Designing a minibinder against TsaE

A phenylalanine juts from a helix of TsaE, a tRNA threonylcarbamoyladenosine biosynthesis protein from Deferribacter. It belongs to a greasy patch bordered by acidic side chains, the site addressed by our 66-residue minibinder.

The target sequence: MFTEGLIKLKHISNSINDTEKIAEQFANNLKGSEIILLEGDLGAGKTFFVKSVAKSIGCSDVITSPTFTLMQTYSGGEFTIFHFDLYRIKNFIELENFGFFEYLEEDGIKFVEWAERVNLESMLDNYIKINIEKTGEFSRVIEIFYKKGE

The starting binder: MSDIEKIFEVYLAKAEEIFKKGGLKNRGEFIALYKAIKNDPDLTEDEAEEVFNRIMKRLLRRVLKR

Predicted complex (target, then binder):
């Protein structure tokens, strides 16, 4: 019985190809409504990970929101992916004016980079958190945390 | 700190009234609520953030899939 569950998986990647395989393995367990918080320094490979997941589930179309350049939609695959980069978001007002929380209601997988800028984790019962740490030019440690609220 | 739970309940009730009118689509009213919480003289900056985040968690719980 989960009262507050946190499951951690750790992967070591020594190449871009390793990272793609890790992303594929991750994608095989998706059900289609996950909210995934991506953490890691600039250049860690967060966007590459999202693109690898999108490719793995068959997405062929990328649509950039004309109203807000911080969101891309990947479509054509098993699931729609909404990919948000909140790096430039300063506060709740900017996020709300974008309509971010309405996008969270949409069917599909949500990847959110820089979610800590608005403390999104504190607003969610259930989410996946992925931390990508650069350990060398071509190497990464990828940690995946599964949080269930009850 | 003893009063923070009372303050939370007051703002939660207001948030629930806004939500009943149009869910999360009432952006202007949620922005006004956020500003009211952030400017509440009885809350520190950290307490205001906690109160607001707890309110959002309650509202998102209603609309997000598990």
């Amino acid at each position: 019985m989960f009262t507050e569950g946190l499951i951690k998986l750790k992967h070591i990647s020594n190449s871009i190809n390793d990272t793609e395989k890790i992303a594929e393995q991750f994608a095989n367990n998706l059900k289609g409504s996950e909210i995934i918080l991506l953490e890691g320094d600039l250049g860690a490979g967060k966007t590459f990970f999202v693109k690898s997941v999108a490719k793995s589930i068959g997405c062929s179309d990328v649509i950039t929101s004309p109203t807000f350049t911080l969101m891309q939609t990947y479509s054509g695959g098993e699931f729609t992916i909404f990919h948000f980069d909140l790096y430039r978001i300063k506060n709740f007002i900017e996020l709300e004016n974008f309509g971010f929380f309405e996008y969270l209601e949409e069917d599909g997988i949500k990847f959110v980079e820089w979610a800590e800028r608005v403390n999104l984790e504190s607003m969610l019962d259930n989410y996946i958190k992925i931390n990508i740490e650069k350990t060398g030019e071509f190497s990464r440690v990828i940690e995946i945390f599964y949080k269930k609220g009850e | 700190m003893s009063d923070i739970e009372k303050i939370f309940e007051v703002y939660l009730a207001k948030a629930e009234e806004i939500f009943k009118k149009g869910g999360l689509k009432n952006r202007g009213e949620f922005i006004a609520l956020y500003k009211a919480i952030k400017n509440d003289p009885d809350l520190t900056e950290d307490e205001a953030e906690e109160v607001f985040n707890r309110i959002m968690k309650r509202l998102l719980r209603r609309v997000l899939k598990r």

All structures here are computed, and every binding change reflects a model's assessment of the interface rather than a measurement.

That phenylalanine is the target's Phe92. Ile93, Phe101, Leu104 and Met123 extend the patch, with Glu96, Glu102, Glu105 and Asp125 around it. The binder covers this surface with its second and third helices and adjoining loops. Each candidate makes swaps in the incumbent, the best binder so far. Residues numbered above 66 always belong to the target.

Q: If the binder carries E49T, F52A, K57D and L60I, does its predicted binding get stronger?

A: No, it weakens sharply, and no reliable pose emerges. On the incumbent's third helix, Glu49 hydrogen-bonds to Asn119, Phe52 meets Phe92, Leu60 covers Phe101 and Met123, and Lys57 pairs with Asp125. Lost packing and an acid facing an acid may both hurt.

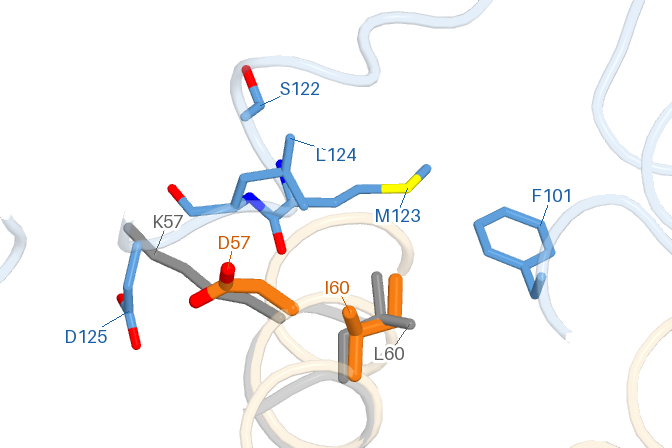
K57D and L60I overlaid on the earlier pose near Phe101, Met123 and Asp125, with old side chains gray, new ones orange and target residues blue. These views use one predicted model apiece and draw its polar contacts as dashes; a bond that most other predictions lack is treated as absent in the text.

Q: Is the target predicted to be bound less tightly after L24S and L64F?

A: Yes, less tightly. The binder's loop residue Leu24 normally rests against Phe101 and Glu105, and Leu64 against the target's Ile35 and Leu104. Serine may offer too little hydrophobic surface, or phenylalanine the wrong shape, but the new pose is uncertain.

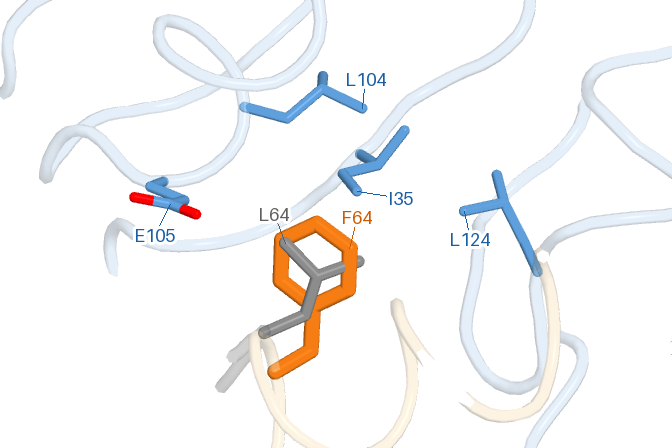
L64F beside the target's Ile35, Leu104 and Glu105.

Q: Is the candidate with Y34V and L64V a weaker or stronger partner?

A: Much weaker, the prediction suggests, with no settled placement. Tyr34, on the binder's second helix, spans Phe92 and Ile93 in the incumbent. A short, branched valine plausibly falls short there, at position 64, or both.

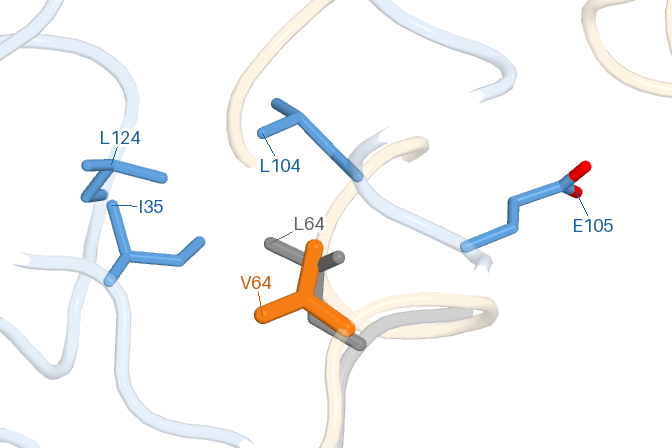
L64V near the target's Ile35 and Leu104.

Q: Consider R27Y, I31W, F52Y and R61T. Do they raise, lower or preserve binding?

A: They lower predicted binding greatly. The swaps remove the arginines that form salt bridges with Glu102 and Asp125, while adding bulk beside Ile93 and Phe92. Without a dependable pose, lost charge and crowding both remain suspects.

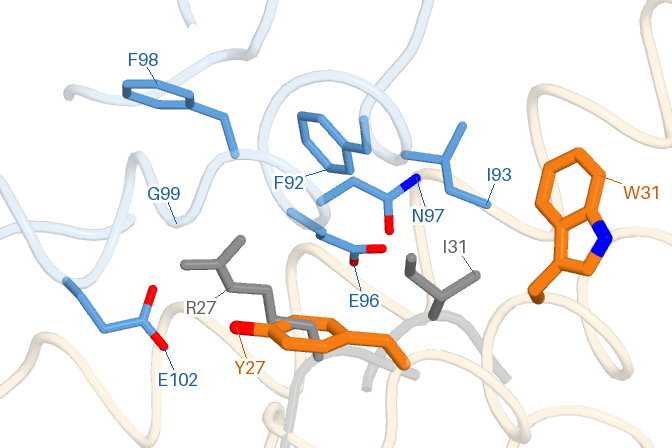
R27Y and I31W around the target's Ile93, Glu96 and Glu102.

Q: Is F30I with F52I affinity-enhancing, affinity-reducing or neutral?

A: Affinity-reducing, as modelled, and the pose is unresolved. The binder's Phe52 originally leans on Phe92, while Phe30 only grazes Phe92 and Glu96. The target's ring may prefer aromatic neighbors. The starting design remains the incumbent.

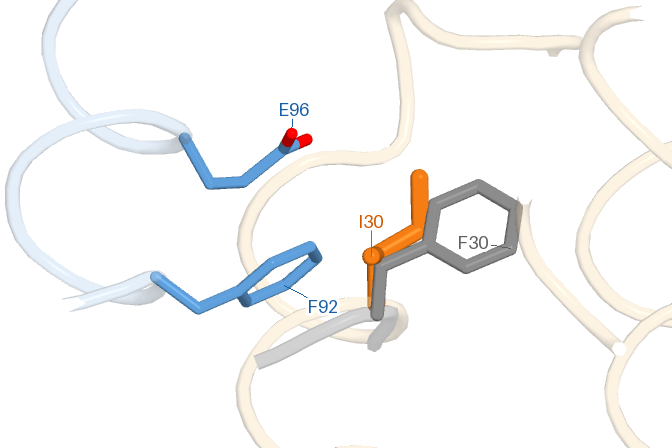
F30I beside the target's Phe92 and Glu96.

Q: If the binder carries F30Y and V63A, does binding get stronger?

A: Yes, it is predicted to, and both swaps carry forward. Tyr30 settles against Phe92 and Glu96, perhaps because a ring with a polar tip suits the patch's edge. Ala63 retains valine's contact with Glu105. The binder's Leu64 trades the target's Ile35 for Glu105, and its Lys65 leaves the target's Ser33. Either swap could account for the gain.

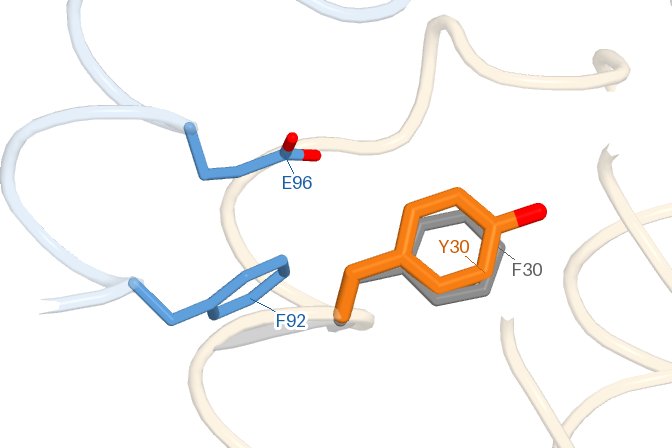
F30Y beside the target's Phe92 and Glu96.

Q: Will the target be bound less tightly after Y30E and M56Q?

A: Yes, far less tightly in the prediction, which finds no convincing pose. Glutamate replaces the ring beside acidic Glu96, inviting repulsion. Glutamine puts a polar amide where the binder's Met56 nestles among Phe92, Phe101 and Met123, probably another poor match.

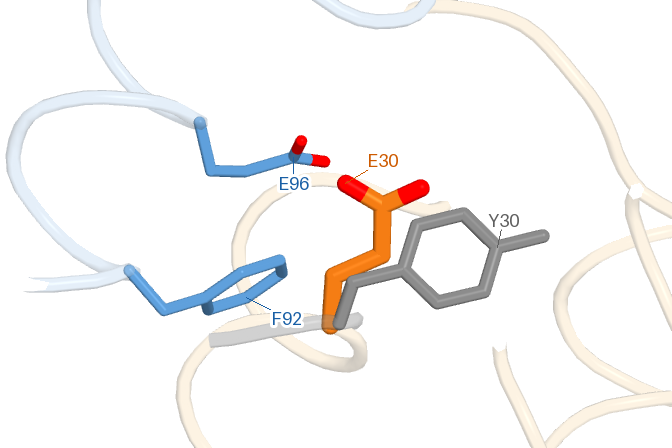
Y30E overlaid on the earlier pose, with the target's Phe92 and Glu96.

Q: Do Y30F, I31T, Y34F and R66I make a weaker or stronger partner?

A: A much weaker one, by prediction. Phe30 touches Glu96 but loses Phe92. Thr31 hydrogen-bonds to Asn97, and both it and Phe34 give up Ile93. At the binder's tail, Ile66 finds no lasting contact. Met56 also leaves Phe92, suggesting a rearranged, poorer fit over the patch.

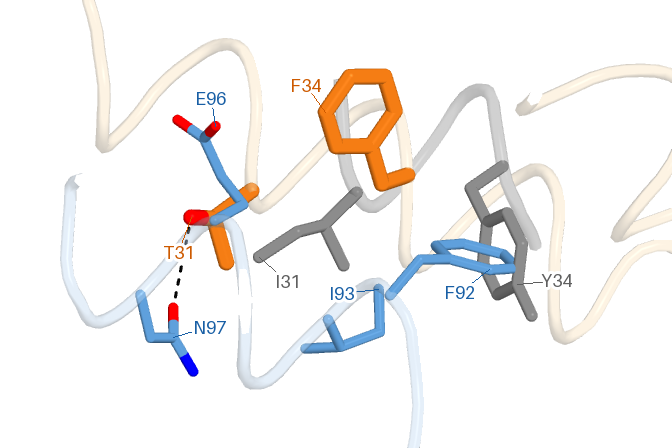
I31T and Y34F among the target's Phe92, Ile93, Glu96 and Asn97.

Q: Consider A63L and R66Q. Is binding raised, lowered or preserved?

A: Predicted binding is lowered substantially. Leu63 still meets Glu105, but the binder's Leu24 and Leu64 no longer do, so the larger side chain may displace its neighbors. Gln66 also loses arginine's glancing contacts with the target's Ser33 and Asn126.

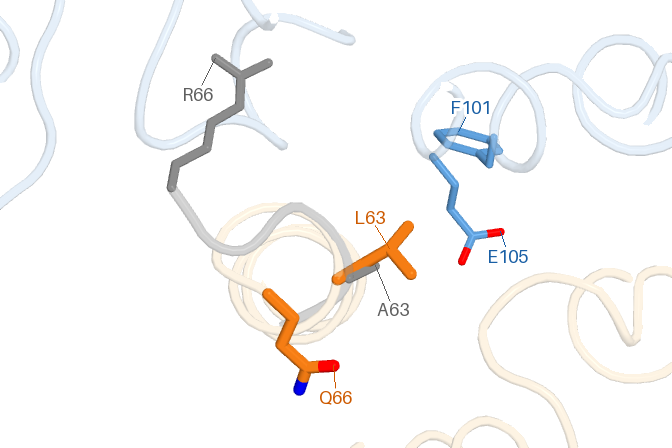
R66Q and A63L with the target's Phe101 and Glu105, the old binder overlaid on the new pose.

Q: How should L24Y, R27T, Y34F and L64T be classified: enhancing, reducing or neutral?

A: Strongly reducing for computed affinity, with no trustworthy pose. The binder's Arg27 normally pairs with Glu102 and hydrogen-bonds to the Asn97 backbone, which threonine is probably too short to do. The other swaps all alter packing residues, so the cause stays open.

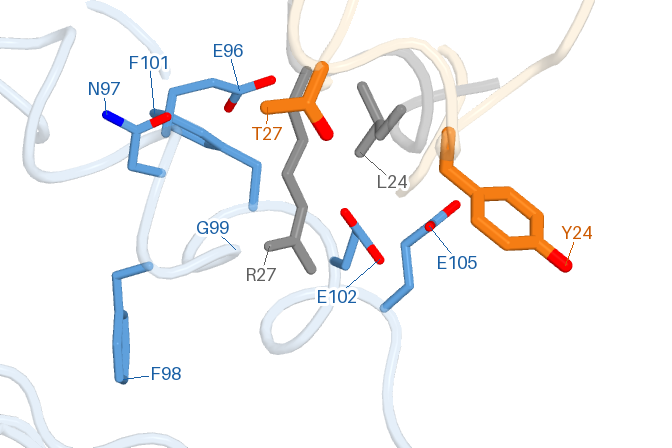
R27T and L24Y overlaid on the earlier pose near the target's Asn97, Phe101 and Glu102.

Q: With M56F and L60A, would binding get stronger?

A: No, it is expected to weaken greatly. In the incumbent, both third-helix residues lie against Phe101 and Met123. A rigid ring may not fit where flexible methionine does, and alanine may leave a hollow, though no clear pose confirms this.

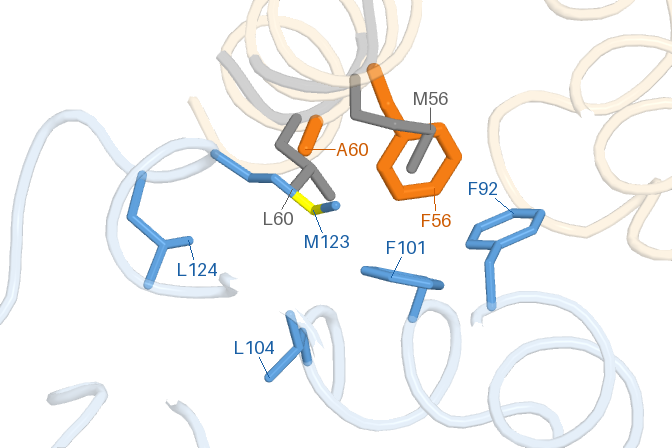
M56F and L60A overlaid on the earlier pose near the target's Phe92, Phe101 and Met123.

Q: Is the target held less tightly after I37V, D46E, E50Q and N53A?

A: No, more tightly, as modelled, and this candidate becomes the incumbent. Binder positions 37, 46 and 50 make no consistent target contact before or after. Ala53 gives up asparagine's hydrogen bond to Ser122 and only brushes the surface. Alanine generally favors helices, but the contacts do not explain the gain.

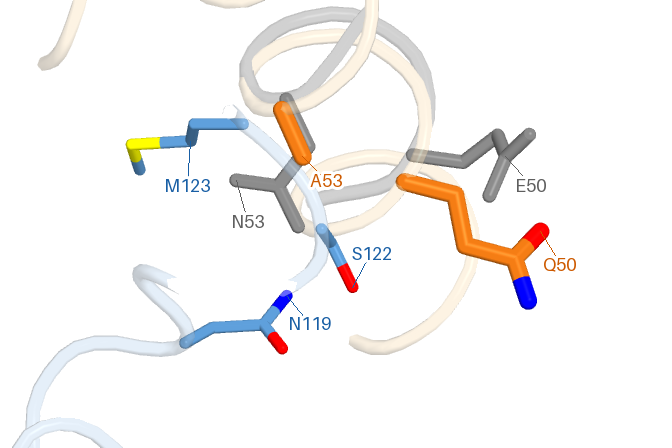
N53A and E50Q with the target's Asn119, Ser122 and Met123.

Q: Is the candidate with K14I and L59I a weaker or stronger partner?

A: Stronger, it appears from the prediction, and both swaps stay. Neither position, on the binder's first and third helices respectively, steadily engages the target. Met56 even loses Phe101, and Ala63 eases off Glu105. The benefit may arise within the binder, since the interface offers no explanation.

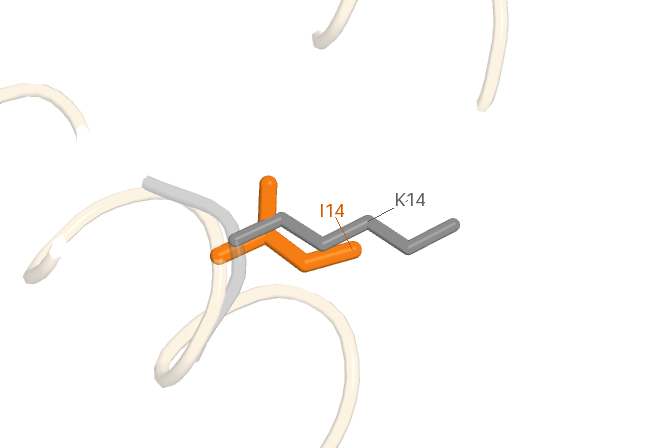
K14I, with no target residue close enough to draw.

Q: Consider Y34F and L64R. Do they raise, lower or preserve binding?

A: They lower modelled binding steeply. Arg64 adds a salt bridge to Glu105 and a hydrogen bond to the Leu104 backbone. However, Phe34 abandons Phe92 and Ile93 for Glu96, Tyr30 leaves Phe92, and Leu24 leaves Phe101. The new polar bonds apparently cannot repay the lost hydrophobic cover.

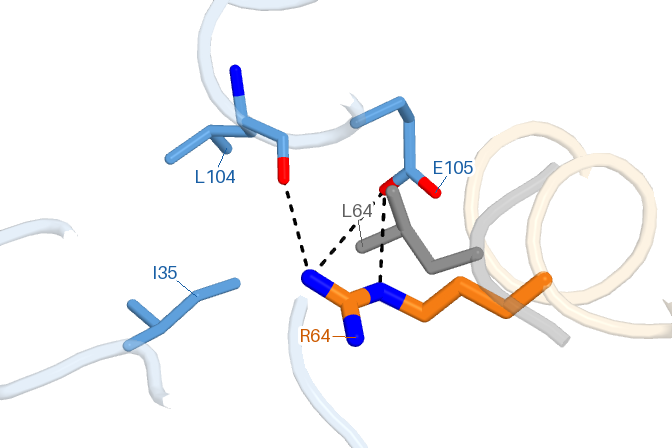
L64R beside the target's Ile35, Leu104 and Glu105.

Q: Is K25H with R61H affinity-enhancing, affinity-reducing or neutral?

A: Neutral in the prediction, so the incumbent stays. The binder's His25 keeps lysine's contact with Glu102 and adds a hydrogen bond. His61 replaces the Asp125 salt bridge with a hydrogen bond. These acids seem to accept polar partners without a full charge.

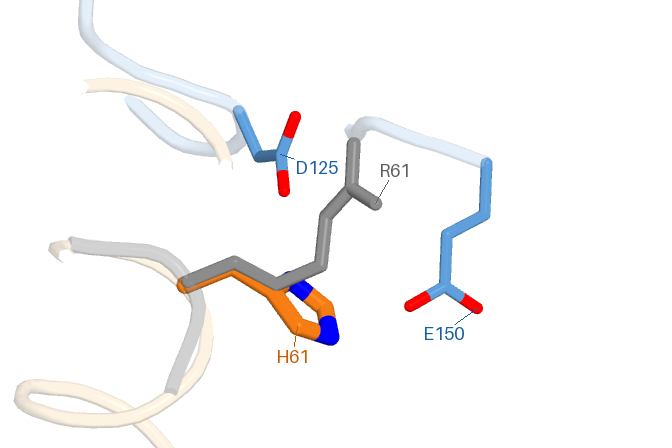
R61H with the target's Asp125 and Glu150.

Q: If the binder carries I31E and A63E, does binding get stronger?

A: No, predicted binding falls heavily, leaving the placement uncertain. The binder's Ile31 ordinarily sits against Ile93 and Glu96, with Ala63 skimming Glu105. Both swaps bring negative charge toward target acids, making repulsion a likely contributor.

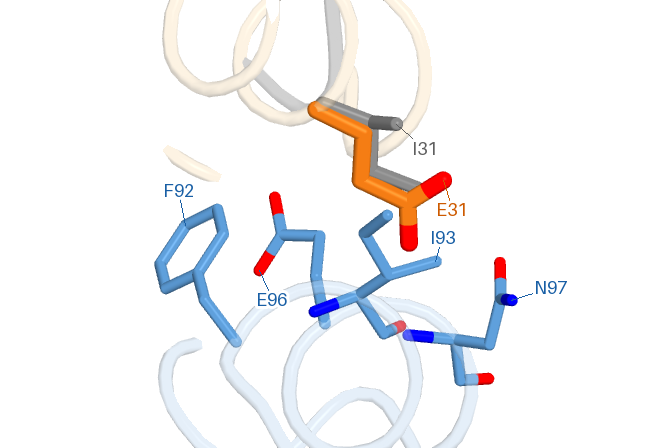
I31E overlaid on the earlier pose near the target's Ile93 and Glu96.

Q: Will the target be bound less tightly after I31Y and M56F?

A: Yes, much less tightly, as computed. Rings replace the binder's aliphatic side chains against Ile93 and between Phe92 and Met123. Shape may matter as much as greasiness here, although the pose is too doubtful to show a clash.

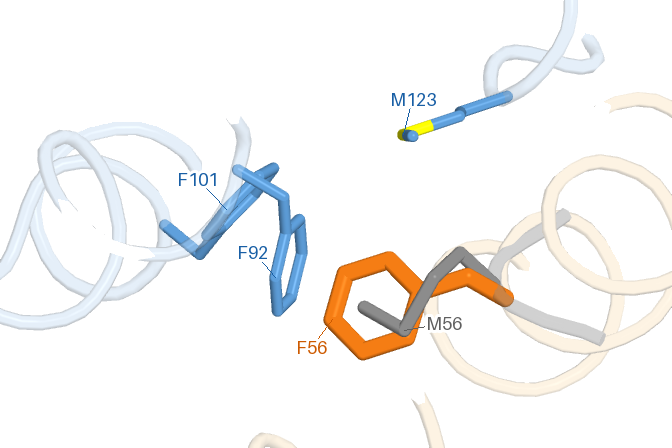
M56F among the target's Phe92, Phe101 and Met123.

Q: Do K21E and R27H make a weaker or stronger partner?

A: Apparently neither, by prediction, and the swaps are not kept. Binder position 21 stays off the interface. His27 loses the Asn97 backbone bond and the salt bridge, but still touches Glu96 and hydrogen-bonds to Glu102, which may compensate.

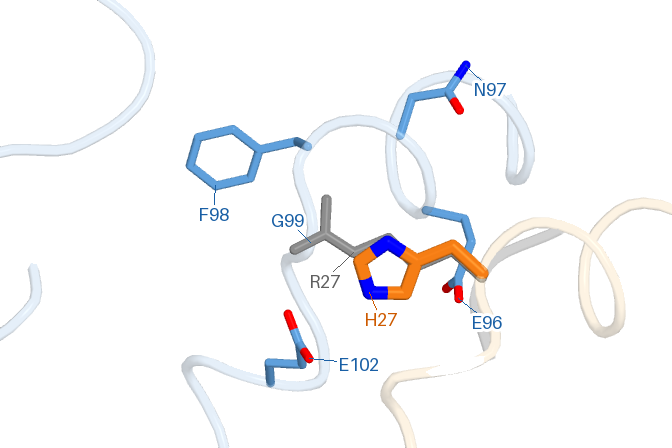
R27H near the target's Glu96, Asn97 and Glu102.

The best design carries K14I, F30Y, I37V, D46E, E50Q, N53A, L59I and V63A. Its predicted binding is far better than the starting design's, and its interface is modelled with confidence.

Its sequence: MSDIEKIFEVYLAIAEEIFKKGGLKNRGEYIALYKAVKNDPDLTEEEAEQVFARIMKRILRRALKR

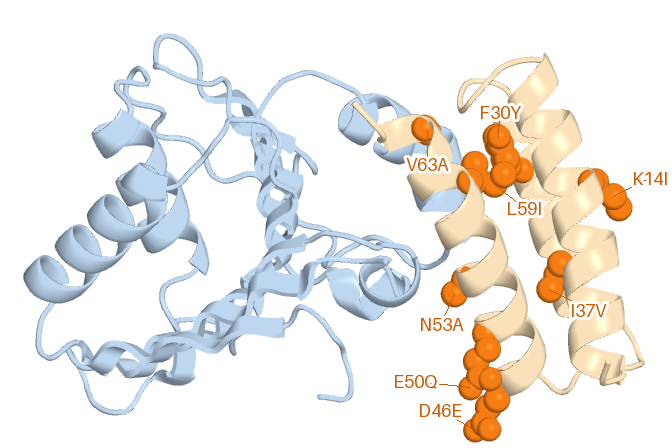
The final complex, with the target pale blue, the binder pale orange and side chains changed from the start as orange spheres.

So what does TsaE want? The predictions favor a closely fitted hydrophobic center. The binder's Tyr30, Tyr34 and Phe52 surround Phe92 with rings, Ile31 covers Ile93, and Met56 and Leu60 meet Met123, while Leu24 and Leu64 extend the cover over Phe101 and Leu104. Around the edge, they favor positive or hydrogen-bonding side chains at binder positions 25, 27, 57 and 61, facing Glu102 and Asp125. Small alanines sit comfortably at 53 and 63.

Because every candidate combines swaps, these individual preferences are inferences. With that caution, the predictions argue against acids facing the acidic rim, against shrinking the central packing residues or making them polar, against replacing Tyr34, and against bulky rings at binder positions 31 and 56.